# Editing a nanobody against an archaeal DUF1844 protein

How do you grip a surface where greasy and charged side chains sit side by side? The site on this DUF1844 domain-containing protein from Archaea is mostly helical, with aromatic rings and a methionine among acids and bases. A binder has to cover the nonpolar parts without stranding a charge away from water. All structures and binding changes here are computational predictions, not observations.

Target sequence: MVSLEDILKDDHFKLLAFLITSARGCVDEPHLYGPFRLIDAASRLIDIMKKEGKVTEEILKLQELIEENKNLVMYDEEAFIKFLEDLSKELARIIKSQ

Starting nanobody: QVQLQESGGGLVQAGGSLRLSCAASGRTDNLVLMGWFRKAPGKEREFVAAIFLSDGTIYYADSVKGRFAFSRDNAKNTVYLQMNSLKPEDTAVYYCVAHEYTRRNRKDYSEKKYWGQGTQVTVSS

Co-folded model of the target and the binder:
């Protein structure tokens, strides 16, 4: 049994809360803010995976790409879309190389 | 229909601090993001920081992470940018931006960006 105080500090609960509030936010936000929130959530998930020892160098590189490029959504929508395409291809490459 | 008024700029020595304010007025109900961009002479306009108004999530450009802190008044019409450890490279005109988004149905939506007139920040060496 986990106390309320402990659950509010839990990293998985924090990510759950981020996803729920982001879904609500997307209802009234520009089209690209949804994709932005999703890849930001992916980066937060990788942080959790790091603490659990569930990462590879390639997964850490995905996170680096996310953090270096996600803010493009604020000022260069075409570059942001290209970044999402490249990120998706990189994930596919990682999966196939396993 | 949204007006943005920046204030708080000025001259400061390197290593110093300034606090910028941006007050939004008019029809602010549909604002979804407020943020800051800056423009230095001879450079392109650069993203600095932004807040998503629905959940308060804040994002920063890499060049300012750890030095600048974005915050929002409880009244929800004013945002602040606390700028610490200022460098000469931070010298620029700082612009407040607000992004409006309204959706009536799946195919009927609009979005509009509003910009303030800018406030000068000068960091001397």
């Amino acid at each position: 049994m986990v106390s309320l105080e402990d659950i509010l500090k839990d990293d998985h609960f924090k990510l759950l809360a981020f996803l729920i509030t982001s879904a609500r936010g997307c209802v009234d936000e520009p089209h690209l803010y949804g994709p932005f929130r999703l890849i930001d959530a992916a980066s937060r998930l990788i942080d959790i995976m790091k603490k659990e020892g569930k990462v590879t160098e390639e997964i850490l590189k995905l996170q680096e790409l996310i953090e270096e490029n996600k803010n493009l959504v604020m000022y260069d929508e075409e570059a942001f879309i290209k970044f999402l395409e490249d990120l998706s291809k990189e994930l596919a490459r990682i999966i196939k190389s396993q | 229909q949204v007006q943005l008024q920046e204030s708080g700029g000025g001259l400061v020595q390197a290593g110093g601090s300034l606090r910028l304010s941006c007050a939004a007025s008019g029809r602010t109900d549909n604002l979804v993001l407020m943020g800051w961009f800056r423009k230095a002479p001879g450079k392109e306009r650069e993203f600095v920081a932004a807040i998503f108004l629905s959940d308060g999530t804040i994002y920063y450009a890499d060049s300012v992470k750890g030095r600048f802190a974005f915050s929002r008044d409880n009244a929800k019409n004013t945002v602040y940018l606390q700028m610490n450890s200022l460098k000469p490279e931070d010298t620029a005109v700082y612009y407040c931006v607000a992004h409006e988004y309204t959706r009536r149905n799946r195919k009927d939506y609009s979005e509009k960006k509003y910009w303030g007139q800018g406030t000068q920040v000068t960091v001397s060496s």

Numbering is sequential along each chain, without an antibody scheme. Every edit is to the nanobody, and each round builds on, and is compared with, the best design so far.

Round 1. T57->S/Y59->L leaves predicted binding about the same. In CDR2, leucine keeps tyrosine's contact with target F36 and reaches M74, but gives up K70 and the hydrogen bond to D40. Serine gains a hydrogen bond to target R37, so gains and losses may cancel. Neither edit is kept.

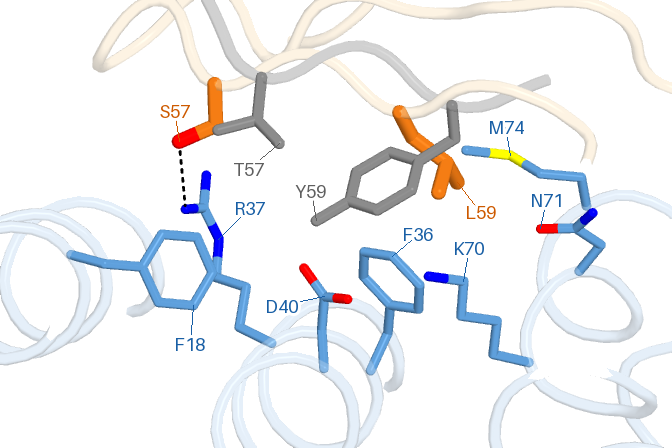
Y59->L and T57->S near target F36, R37, D40 and M74, with old side chains gray, new ones orange and target residues blue. In every panel, a dashed line is a polar contact in that particular model; the text counts only contacts that most of the models share.

Round 2. With F52->N/Y59->V, computed binding goes down sharply, and no reliable pose emerges. The CDR2 residue F52 had rested against target Y33, F36, R37 and M74. Shrinking both aromatics probably uncovers that largely nonpolar patch, though their effects cannot be separated.

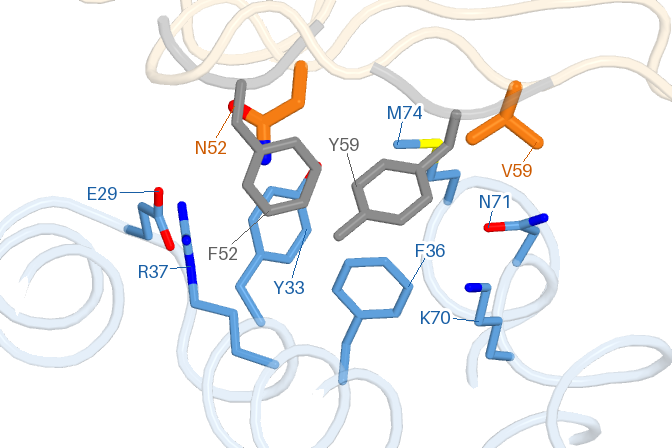
Y59->V and F52->N beside target Y33, F36, R37 and M74.

Round 3. T57->S/E111->D is predicted to bind more tightly and becomes the best design so far. Position 57 only grazes the target before and after, while position 111 in CDR3 loses a faint touch on target P30. The contacts do not explain the gain.

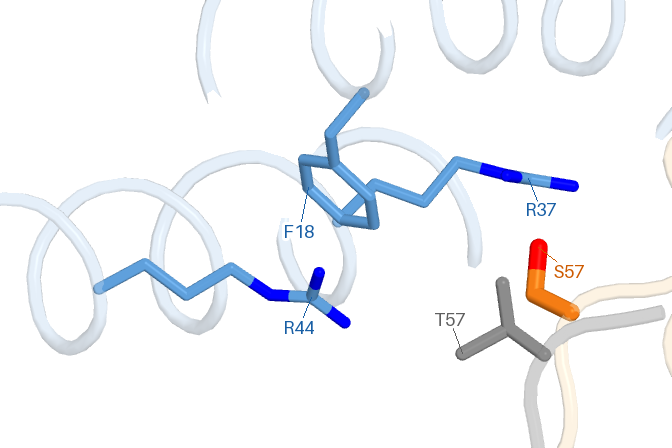
T57->S near target F18, R37 and R44.

Round 4. S54->P/Y101->F makes the modelled interaction weaker. In CDR3, phenylalanine lies along target D28, E29 and P30 just as tyrosine did. In CDR2, proline cannot make serine's hydrogen bond to target E29, a plausible but unisolated cause.

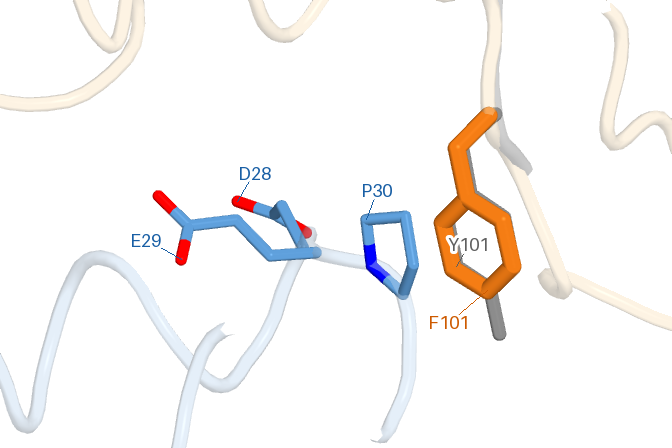
Y101->F against target D28, E29 and P30.

Round 5. For F52->S/S54->L, predicted binding is much weaker, and the complex cannot be placed with confidence. The pair removes both the ring against target Y33 and F36 and the hydroxyl bonded to E29, and either loss could matter.

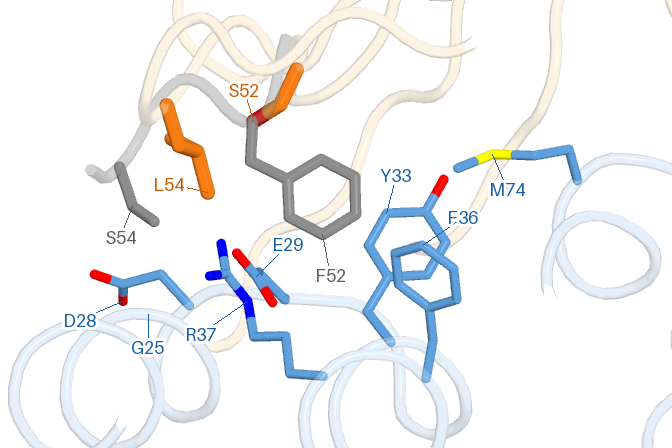
F52->S and S54->L near target E29, Y33, F36 and R37.

Round 6. Y59->E/Y101->T is predicted to bind far worse, with no dependable pose. Glutamate would put a negative charge where tyrosine hydrogen-bonded to target D40, inviting repulsion. Threonine also offers the target's D28 to P30 stretch less surface than a ring.

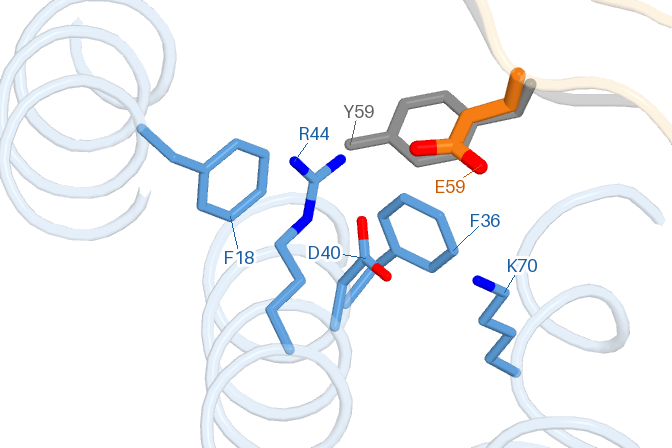
Y59->E near target F36, D40 and K70.

Round 7. With Y101->K alone, computed binding goes down. Lysine forms a salt bridge with target D28 but abandons E29 and P30, and nanobody H99 also leaves P30. An exposed ion pair, competing with water, apparently does not repay those losses.

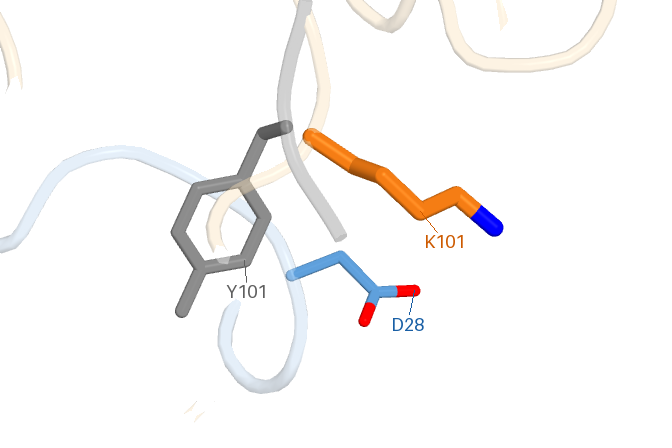
Y101->K beside target D28, with the old binder laid onto the new pose.

Round 8. The modelled interaction gets much weaker with F52->Q/H99->F, and no pose is convincing. Glutamine brings a polar amide to the target's aromatic patch, while phenylalanine cannot reproduce the hydrogen bond from H99 in CDR3 to target Y33.

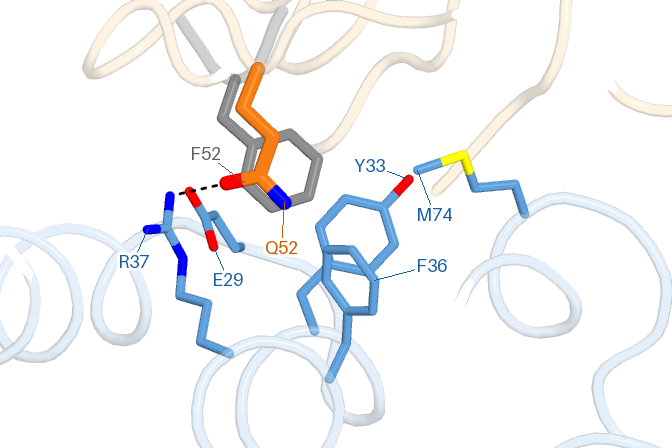
F52->Q among target Y33, F36, R37 and M74.

Round 9. L33->I/Y101->S produces no clear change in predicted binding and is not kept. In CDR1, isoleucine still meets target Y33 but loses M74. Serine trades the ring's broad contact for a hydrogen bond to the target's D28 backbone. Nanobody V32 and F52 now reach target E29, which may help compensate.

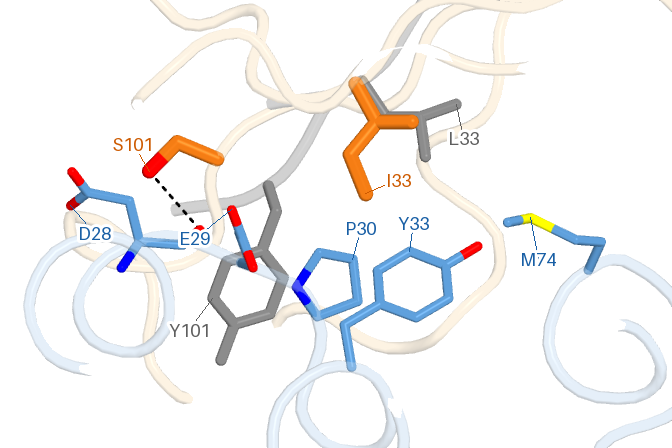
Y101->S and L33->I near target D28, P30, Y33 and M74.

Round 10. L33->F/Y59->K is predicted to bind more weakly. Lysine makes a salt bridge with target D40 but also approaches the like-charged K70. Phenylalanine keeps leucine's partners, yet nanobody F47 loses target Y75 and nanobody F52 loses M74. Repulsion and crowding are both possible causes.

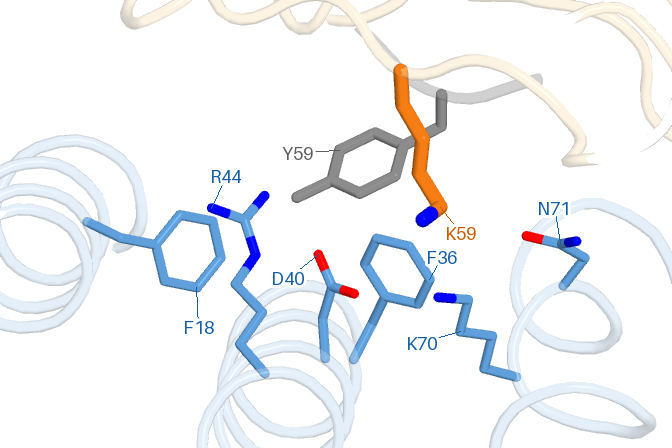
Y59->K near target F36, D40 and K70.

Round 11. After F52->D/S54->G, computed binding goes down steeply, leaving no trustworthy pose. Aspartate would be costly to bury against target Y33 and F36, and glycine has no side chain to bond with E29.

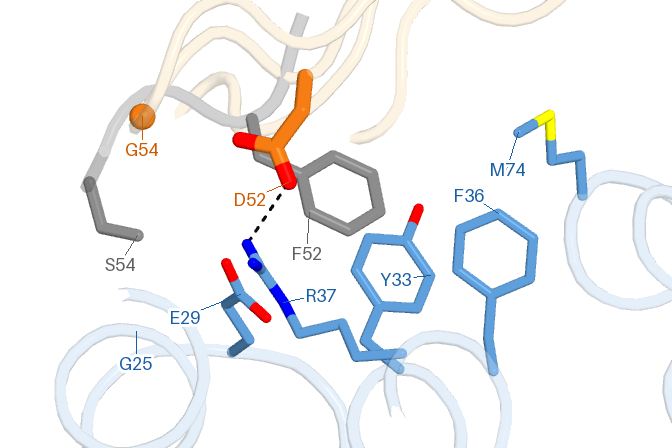
F52->D and S54->G near target E29, Y33 and F36.

Round 12. F52->Y/D55->F is predicted to bind about as well and is not adopted. Tyrosine retains target Y33, F36 and M74. At position 55 in CDR2, phenylalanine exchanges the salt bridge with target R37 for contact with F18 and R37, so nonpolar burial may stand in for the ion pair.

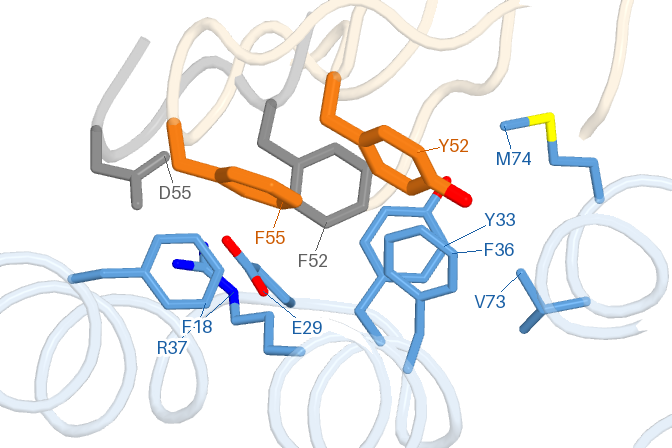
F52->Y and D55->F near target F18, Y33, F36 and R37.

Round 13. With S54->P/D55->S, predicted binding is weaker. Proline touches target D28 and E29 but again loses the hydrogen bond, and serine reduces the salt bridge with target R37 to a hydrogen bond. Both designs with P54 fall behind, though neither tests it alone.

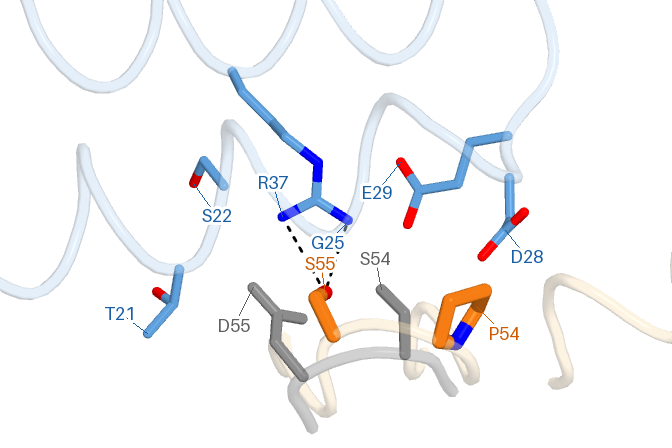
S54->P and D55->S near target D28, E29 and R37.

Round 14. F52->L makes the modelled interaction stronger, giving a new best design so far. Of the ring's target partners, leucine keeps only Y33, while framework K65 gains a salt bridge with target E67. That bridge also appeared in round 1 without a net gain, so the contacts explain little. Position 52 seems to need nonpolar bulk, but not necessarily a ring.

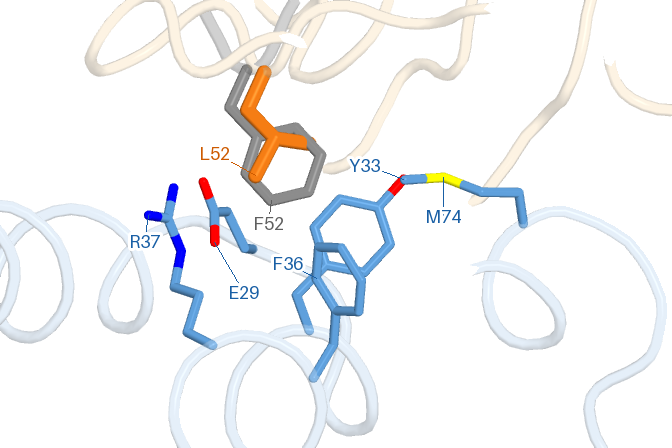
F52->L beside target Y33, F36, R37 and M74.

Round 15. V32->N is predicted to bind worse. This CDR1 valine only brushed target D28, P30 and Y33, whereas asparagine hydrogen-bonds to the D28 backbone and presses against P30. Stripping water from the amide may cost more than the new bond returns.

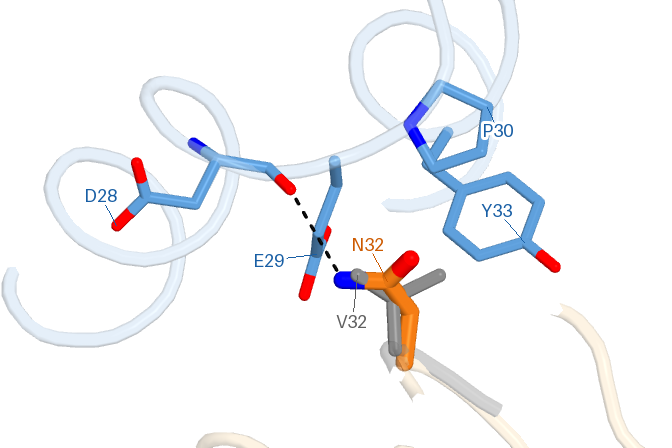
V32->N near target D28, P30 and Y33.

Round 16. Computed binding goes down a long way with L52->D/S57->N, and the pose is uncertain. Aspartate again puts a charge where a nonpolar group met target Y33. Asparagine enlarges a residue that was just within reach of target F18, and may share the blame.

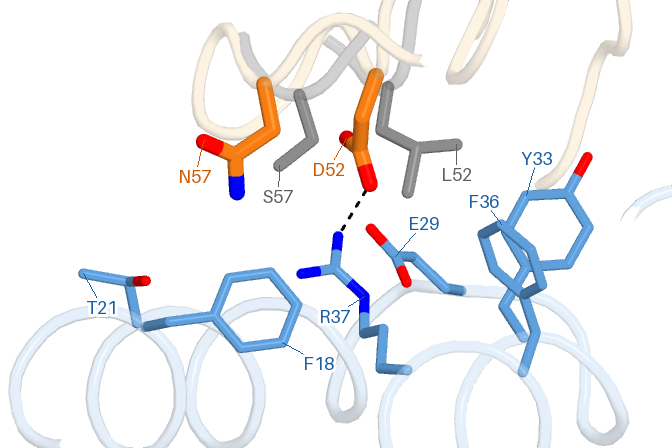
L52->D and S57->N near target F18, Y33 and F36.

Round 17. Y59->H/Y101->L is predicted to bind much more weakly. Histidine touches target F36 and M74 but loses D40 and K70, and leucine loses target D28. The salt bridge from nanobody K65 to target E67 also disappears. Leucine at 59 lost D40 in round 1 with no net penalty, so that loss alone is an incomplete explanation.

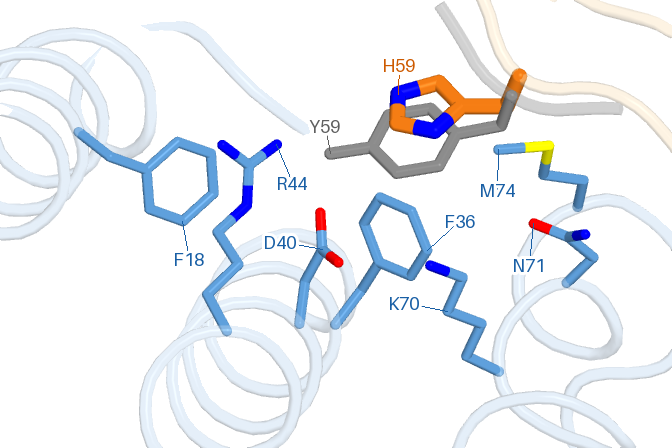
Y59->H near target F36, D40, K70 and M74.

Round 18. For D55->E/K112->Y, predicted binding is stronger, and both edits join the best design so far. The longer glutamate keeps the salt bridge with target R37 and now lies against T21 and R37, while nanobody L52 reaches target F36. Position 112 in CDR3 has no lasting target contact either way. Glutamate's reach is the more visible explanation, but it is not tested alone.

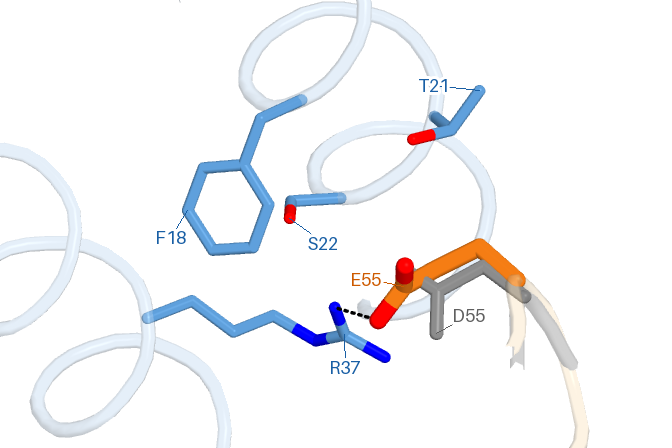
D55->E near target F18, T21 and R37.

Round 19. With S57->H, the modelled interaction gets far weaker. Serine skimmed target F18, R37 and R44, whereas histidine settles against F18. Nanobody E55 no longer lies along target R37 and comes close to the like-charged E29, suggesting that the bulkier ring displaces its neighbor.

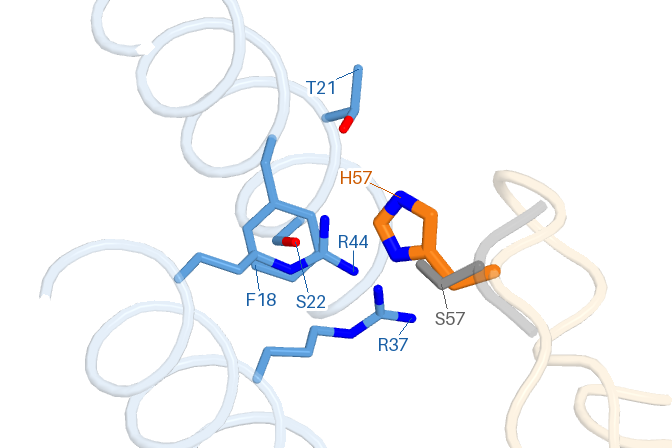
S57->H near target F18, R37 and R44.

The overall best is the round 18 design, carrying F52->L/D55->E/T57->S/E111->D/K112->Y. It is predicted to bind far better than the starting nanobody, with a confidently modelled interface.

Final nanobody: QVQLQESGGGLVQAGGSLRLSCAASGRTDNLVLMGWFRKAPGKEREFVAAILLSEGSIYYADSVKGRFAFSRDNAKNTVYLQMNSLKPEDTAVYYCVAHEYTRRNRKDYSDYKYWGQGTQVTVSS

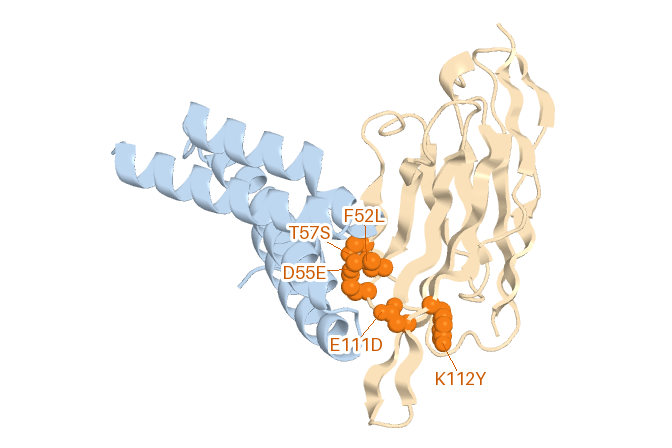
The final complex, with the target pale blue, the nanobody pale orange and side chains that differ from the start as orange spheres.

The predictions favor a nonpolar center with carefully placed polar groups around it. Nanobody L33 and L52 cover target Y33, with L52 also reaching F36. The unedited nanobody residues F37, F47 and A50 surround target M74. Leucine is favored at 52 and rings are tolerated, while every design with a small polar, amide or acidic residue there fares far worse, always alongside another edit.

Around that center, the predictions favor nanobody E55 against target R37, S54 bonding to E29 and R37, Y59 spanning F36 and D40, and H99 bonding to Y33. Tyrosine at 101 suits the target's D28 to P30 stretch, although serine is tolerated in one pairing. Position 57 appears to do best small, and position 32 prefers valine to asparagine.

The predictions argue against polar groups at 52, bulk at 57, charges at 59 and proline at 54, although only bulk at 57 is tested alone. They also warn against trusting a new polar contact: lysine at 101 and asparagine at 32 each gain one, and both are predicted to bind worse.